# Edits to a minibinder against a bacterial (2Fe-2S)-binding protein

The target was a (2Fe-2S)-binding protein from bacteria.

Target sequence: MPTVKLLPQNIEVQLPSGSSLTELEFELHGQESIPFGCRAGACGACVIEVLEGRDQLGKRSTGESAFLDTLGYAGDAFRLACQCRVNGAVAIRVAAPHT

Starting binder sequence: PSPFREHIARVFRESKADAVEAVREFLKYARKSVRAARKLPEFAEAVARERPEALREARELFRRDLENVPMSPEIRRHYERALRVLEAN

All structures and binding outcomes described here were predicted by computation, and none was measured.

## Lysine in place of Arg35, threonine in place of Ala36

With lysine in place of Arg35 and threonine in place of Ala36, both in helix 3, the binder ranked higher than the starting design and became the baseline. Lysine preserved arginine's salt bridge to target Asp69 and its hydrogen bond to that residue's backbone. Alanine had only grazed target Thr70, whereas threonine, which carries a hydroxyl, hydrogen-bonded to its backbone. Binder Phe12 also gained contact with target Ala42. The added bond plausibly helped, although neither edit was tested alone.

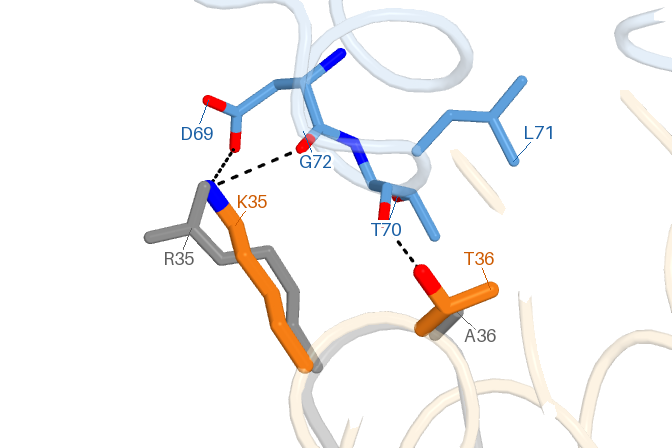
Lysine in place of Arg35 and threonine in place of Ala36 beside target Asp69 and Thr70, with old side chains gray, new ones orange and target residues blue. Each close-up shows one of several predicted models, with close polar atoms joined by dashes; a bond that most other predictions lack is treated as absent in the text.

## Tryptophan in place of Phe4, glutamate in place of Lys39

Tryptophan in place of Phe4, paired with glutamate in place of Lys39, ranked lower than the baseline. The larger ring in helix 1 retained target Phe67 and Thr70 and added Ala66, while glutamate still lay against Thr70. These contacts left the decline unexplained, though a negative charge near target Asp69 may have been unfavorable.

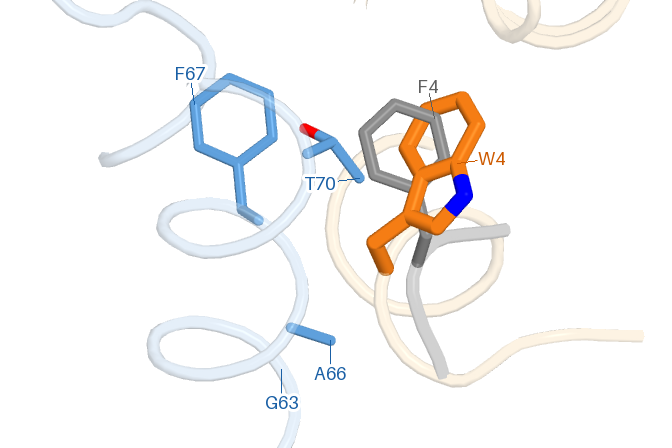
Tryptophan in place of Phe4, with target Ala66, Phe67 and Thr70.

## Tyrosine in place of Phe4, isoleucine in place of Tyr29

The variant carrying tyrosine in place of Phe4 and isoleucine in place of Tyr29 ranked far lower and could not be placed reliably on the target. In the baseline, Phe4 rested on target Phe67 and Thr70, while Tyr29, in helix 2, hydrogen-bonded to target Tyr73 and the Gly44 backbone. Adding a hydroxyl at one site and removing one at the other may have disturbed both.

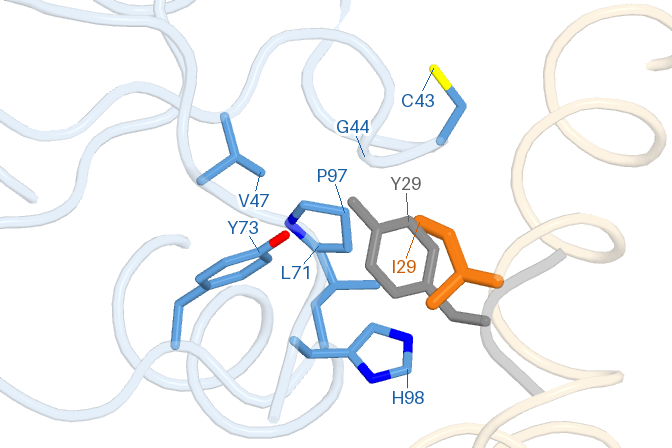
Isoleucine in place of Tyr29, with target Gly44, Leu71 and Tyr73.

## Isoleucine in place of both Val11 and Tyr29

Isoleucine in place of both Val11 and Tyr29 lowered the ranking. In helix 1, Ile11 added target Gly41 to valine's contacts with Ala40 and Ala42. Ile29 still touched target Gly44 and Leu71, but lost tyrosine's hydrogen bonds and its reach to Tyr73 and Pro97, a likely cost of a shorter, nonpolar side chain.

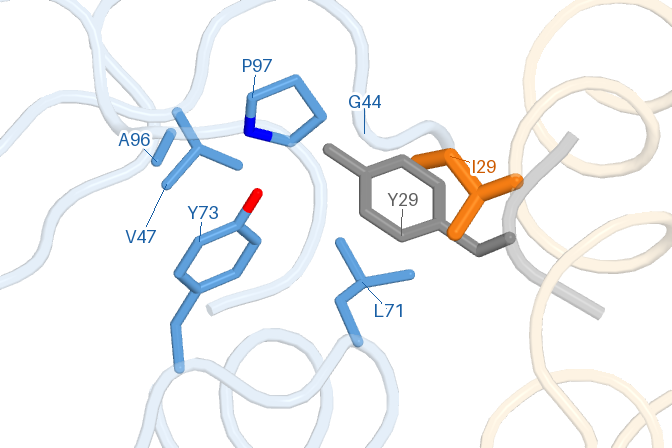
Isoleucine in place of Tyr29, near target Gly44, Leu71, Tyr73 and Pro97.

## Isoleucine in place of Ala17

A single edit in a binder loop, isoleucine in place of Ala17, ranked lower. Isoleucine settled against target Cys38 and Ala40, which alanine had scarcely reached, while binder Phe12 lost target Ala42. The extra bulk may have shifted the neighboring packing, but the contacts gave no clear cause.

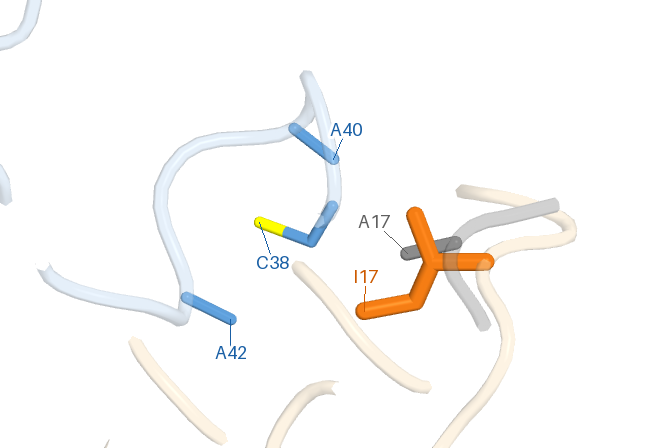
Isoleucine in place of Ala17, with target Cys38, Ala40 and Ala42.

## Valine in place of Pro3, arginine in place of Lys32

Valine in place of Pro3 and arginine in place of Lys32 together ranked higher, and both entered the baseline. Near the start of helix 1, proline had only brushed target Gly63 and Ala66, whereas valine packed against Ala66. Position 32, in helix 2, made no lasting target contact before or after. The small hydrophobic contact offered the more visible explanation, but arginine could have contributed indirectly.

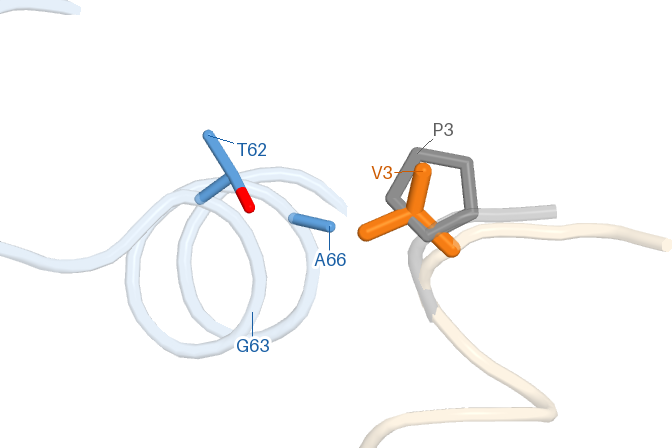
Valine in place of Pro3, with target Thr62, Gly63 and Ala66.

## Glutamine in place of Ala22, glutamate in place of Phe43

With glutamine in place of Ala22 and glutamate in place of Phe43, the binder ranked far lower, and no dependable bound arrangement emerged. Ala22, in helix 2, had sat against target Ala42, and Phe43, in helix 3, had lightly touched target Ala42 and Phe67. This nonpolar patch may have had little tolerance for a larger polar group, a charge or both.

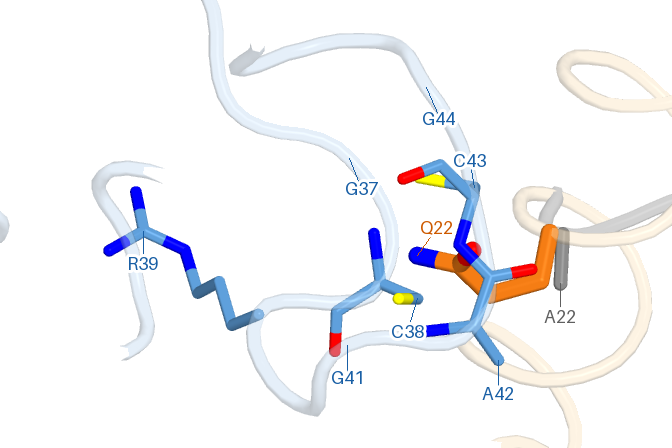
Glutamine in place of Ala22, overlaid on the baseline's pose near target Cys38, Ala42 and Cys43.

## Tyrosine in place of Lys35, phenylalanine in place of Lys39

Tyrosine in place of Lys35 and phenylalanine in place of Lys39 left the ranking essentially unchanged and were not kept. Tyr35 hydrogen-bonded to target Asp69 without the former salt bridge, and both rings lay against target Thr70. Binder Thr36 gained packing on Thr70, while binder Phe12 and Phe26 lost target Ala42 and Thr70, respectively. Gains and losses may have balanced.

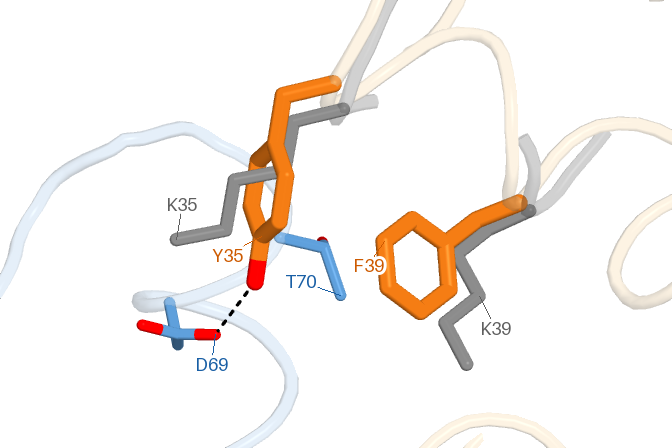
Tyrosine in place of Lys35 and phenylalanine in place of Lys39, with target Asp69 and Thr70.

## Phenylalanine in place of His7, isoleucine in place of Phe26

Combining phenylalanine in place of His7 with isoleucine in place of Phe26 gave a lower-ranking variant. Phe7, in helix 1, newly reached target Glu64, Leu80 and Gln83, but could not make histidine's hydrogen bond to the Gly41 backbone. Ile26, in helix 2, retained target Phe67 but lost Thr70 and Leu71. Either loss could have outweighed the gains, which included a backbone hydrogen bond between binder Asp18 and target Cys38.

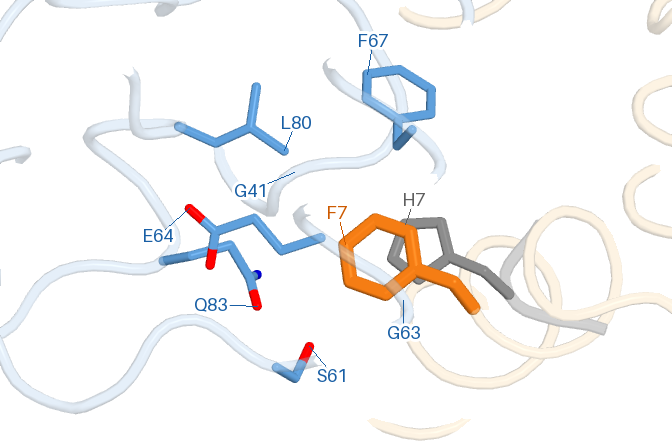
Phenylalanine in place of His7, with target Gly41, Glu64, Phe67, Leu80 and Gln83.

## Tryptophan in place of Val11, glutamine in place of Lys39

The binder ranked far lower with tryptophan in place of Val11 and glutamine in place of Lys39. Tryptophan kept valine's contacts, added target Gly41 and hydrogen-bonded to the Ala40 backbone, while glutamine stayed against target Thr70. The contacts did not account for the fall, although so large a ring may have crowded the target loop.

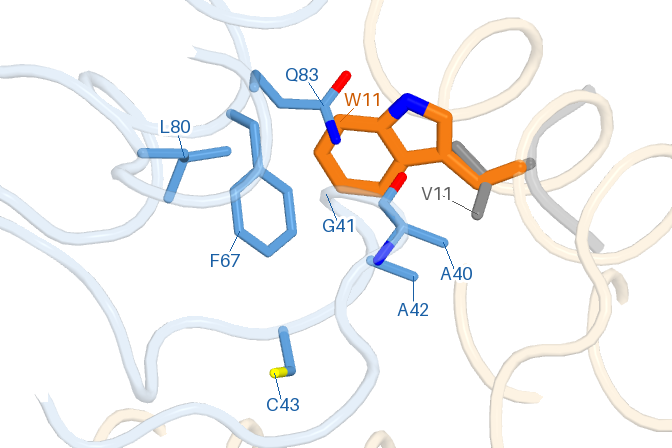
Tryptophan in place of Val11, with target Ala40, Gly41 and Ala42.

## Leucine in place of Val11, valine in place of Phe26

Leucine in place of Val11, together with valine in place of Phe26, ranked far lower. Leu11 exchanged target Ala40 for Gly41, and Val26 touched target Cys43 instead of Phe67, Thr70 and Leu71. Binder His7 lost its bond to target Gly41 and its packing on Phe67, and binder Val3 lost target Ala66. The pattern suggested a poorer fit along the target helix.

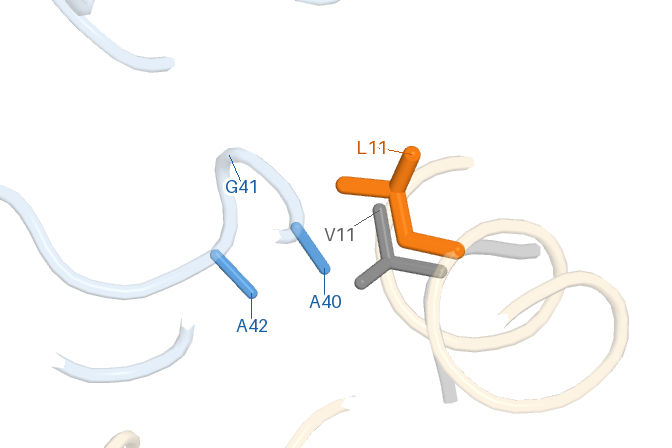
Leucine in place of Val11, with target Ala40, Gly41 and Ala42.

## Asparagine in place of Lys35, serine in place of Lys39

A variant with asparagine in place of Lys35 and serine in place of Lys39 ranked about level with the baseline, which was retained. Asparagine gave up the salt bridge but hydrogen-bonded to the backbones of target Asp69 and Thr70, while the short serine hardly reached Thr70. Neither lysine therefore appeared essential.

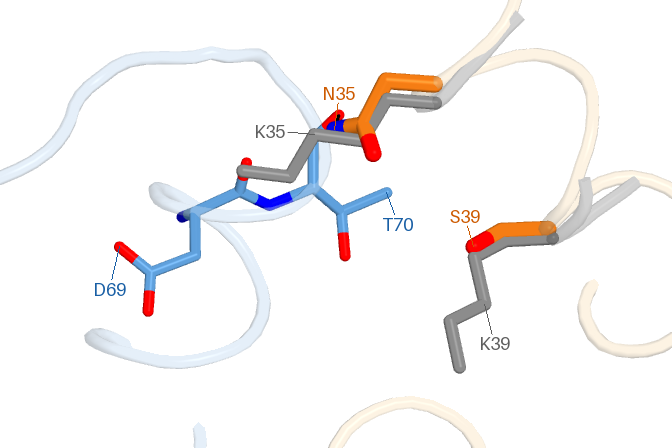
Asparagine in place of Lys35 and serine in place of Lys39, with target Asp69 and Thr70.

## Aspartate in place of Tyr29, lysine in place of Phe43

Aspartate in place of Tyr29 and lysine in place of Phe43 sent the ranking far lower and left the binder's placement uncertain. Charged groups replaced rings that had faced largely nonpolar target surfaces, around Leu71 and Ala42, respectively. The cost of shielding such charges from water was a plausible cause.

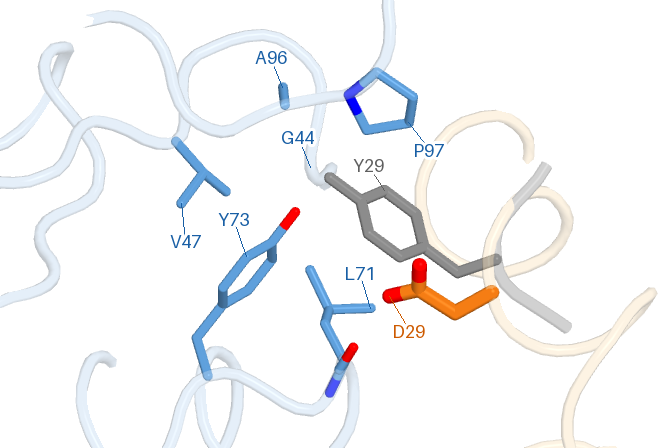
Aspartate in place of Tyr29, overlaid on the baseline's pose near target Gly44, Leu71 and Tyr73.

## Leucine in place of Val11

On its own, leucine in place of Val11 ranked lower. It again traded target Ala40 for Gly41, and binder His7 again lost its bond to Gly41 and its contact with target Phe67. Lengthening this side chain was thus enough to disturb a neighbor one helical turn away. The steeper fall of the earlier pair implied an additional cost from valine in place of Phe26.

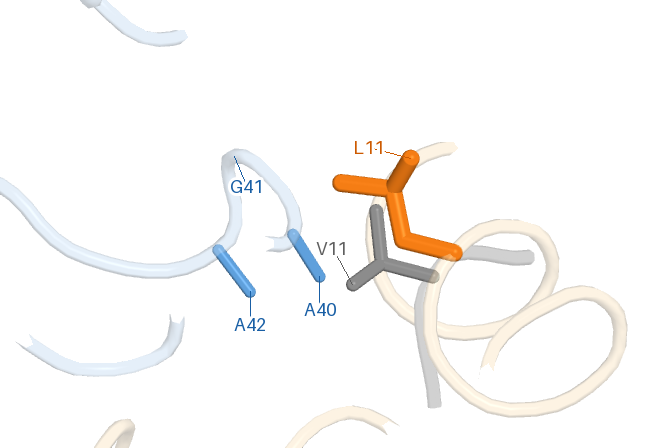
Leucine in place of Val11, beside target Ala40, Gly41 and Ala42.

## Isoleucine in place of Val11, arginine in place of Tyr29

Isoleucine in place of Val11 with arginine in place of Tyr29 ranked lower. Ile11 again added target Gly41. Arginine preserved the bond to the target Gly44 backbone and reached Ala45, but lost Tyr73 and Pro97, apparently replacing tyrosine only in part. Binder Phe12 and Ala22 also lost target Ala42, and binder Phe26 lost target Thr70. Either edit could have been responsible.

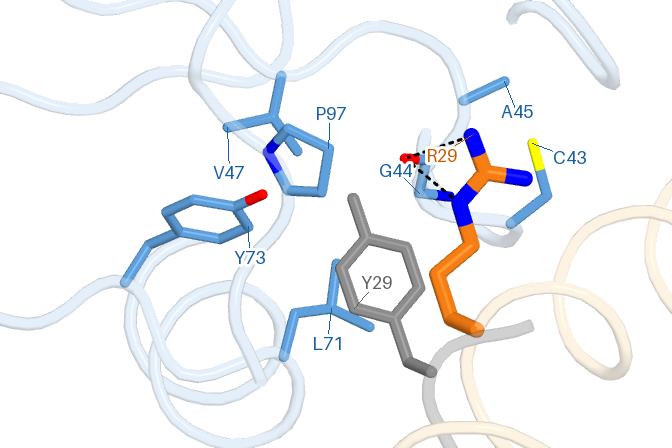
Arginine in place of Tyr29, with target Gly44, Ala45, Leu71 and Tyr73.

## Phenylalanine in place of Val11

With phenylalanine in place of Val11 as its only edit, the variant ranked far lower. The ring kept target Ala40 and reached Gln83 but lost Ala42. Binder Ala22 lost target Ala42 as well, although binder Ala17 gained target Cys38. An aromatic side chain seemed too large to fit this loop as valine had.

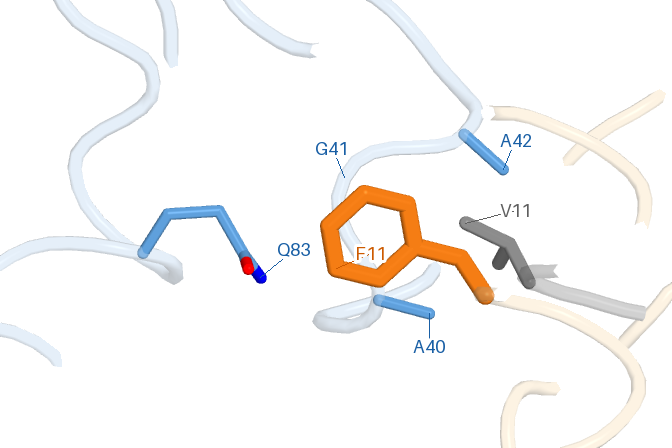
Phenylalanine in place of Val11, with target Ala40, Ala42 and Gln83.

## Tyrosine in place of Phe43

Tyrosine in place of Phe43 ranked higher and was carried forward. Phenylalanine had made only glancing contact with target Ala42 and Phe67, whereas tyrosine hydrogen-bonded to the Ala42 backbone. Adding a hydroxyl while keeping the ring probably supplied the advantage, even though binder Phe26 lost target Thr70.

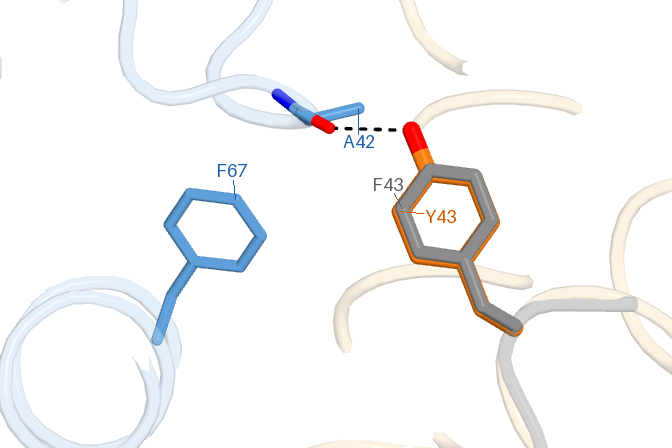
Tyrosine in place of Phe43, with target Ala42 and Phe67.

## The resulting design and the target's preferences

The best design combined valine in place of Pro3, arginine in place of Lys32, lysine in place of Arg35, threonine in place of Ala36 and tyrosine in place of Phe43. It ranked far higher than the start, and its interface was predicted with confidence.

Final binder sequence: PSVFREHIARVFRESKADAVEAVREFLKYARRSVKTARKLPEYAEAVARERPEALREARELFRRDLENVPMSPEIRRHYERALRVLEAN

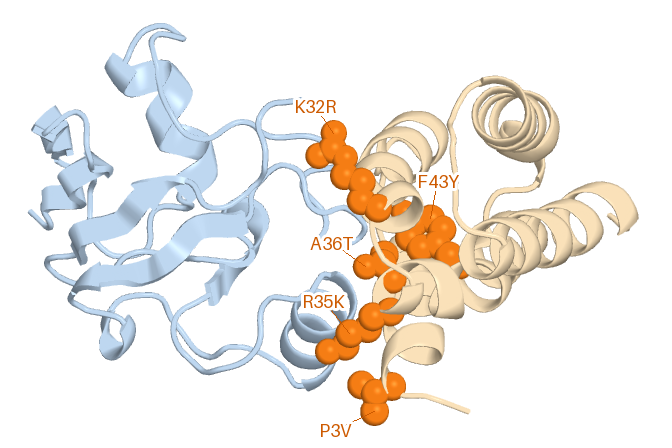
The whole final complex, with the target pale blue, the binder pale orange and side chains that differ from the start as orange spheres.

Against the target helix bearing Phe67, Thr70 and Leu71, the predictions favored retaining the aromatic binder residues Phe4 and Phe26, with a small hydrophobic Val3 beside target Ala66. Near target Asp69 and Thr70, they favored hydrogen-bonding side chains at binder positions 35 and 36, while positions 35 and 39 both tolerated some variety. These preferences rested on paired edits.

Along the target loop from Gly37 to Ala45, the predictions favored compact binder residues (Val11, Ala17 and Ala22) alongside polar rings that hydrogen-bonded to the backbone: His7 to target Gly41, Tyr43 to target Ala42, and Tyr29 to target Gly44, with a further bond to Tyr73. Binder Ile8, Phe12, Glu21 and Glu25 also lined this loop but were never varied. The predictions disfavored extra bulk at positions 11 and 17 and, in combined edits, the removal of His7 or Tyr29, a smaller residue at 26, glutamine at 22 and charges at 29 or 43.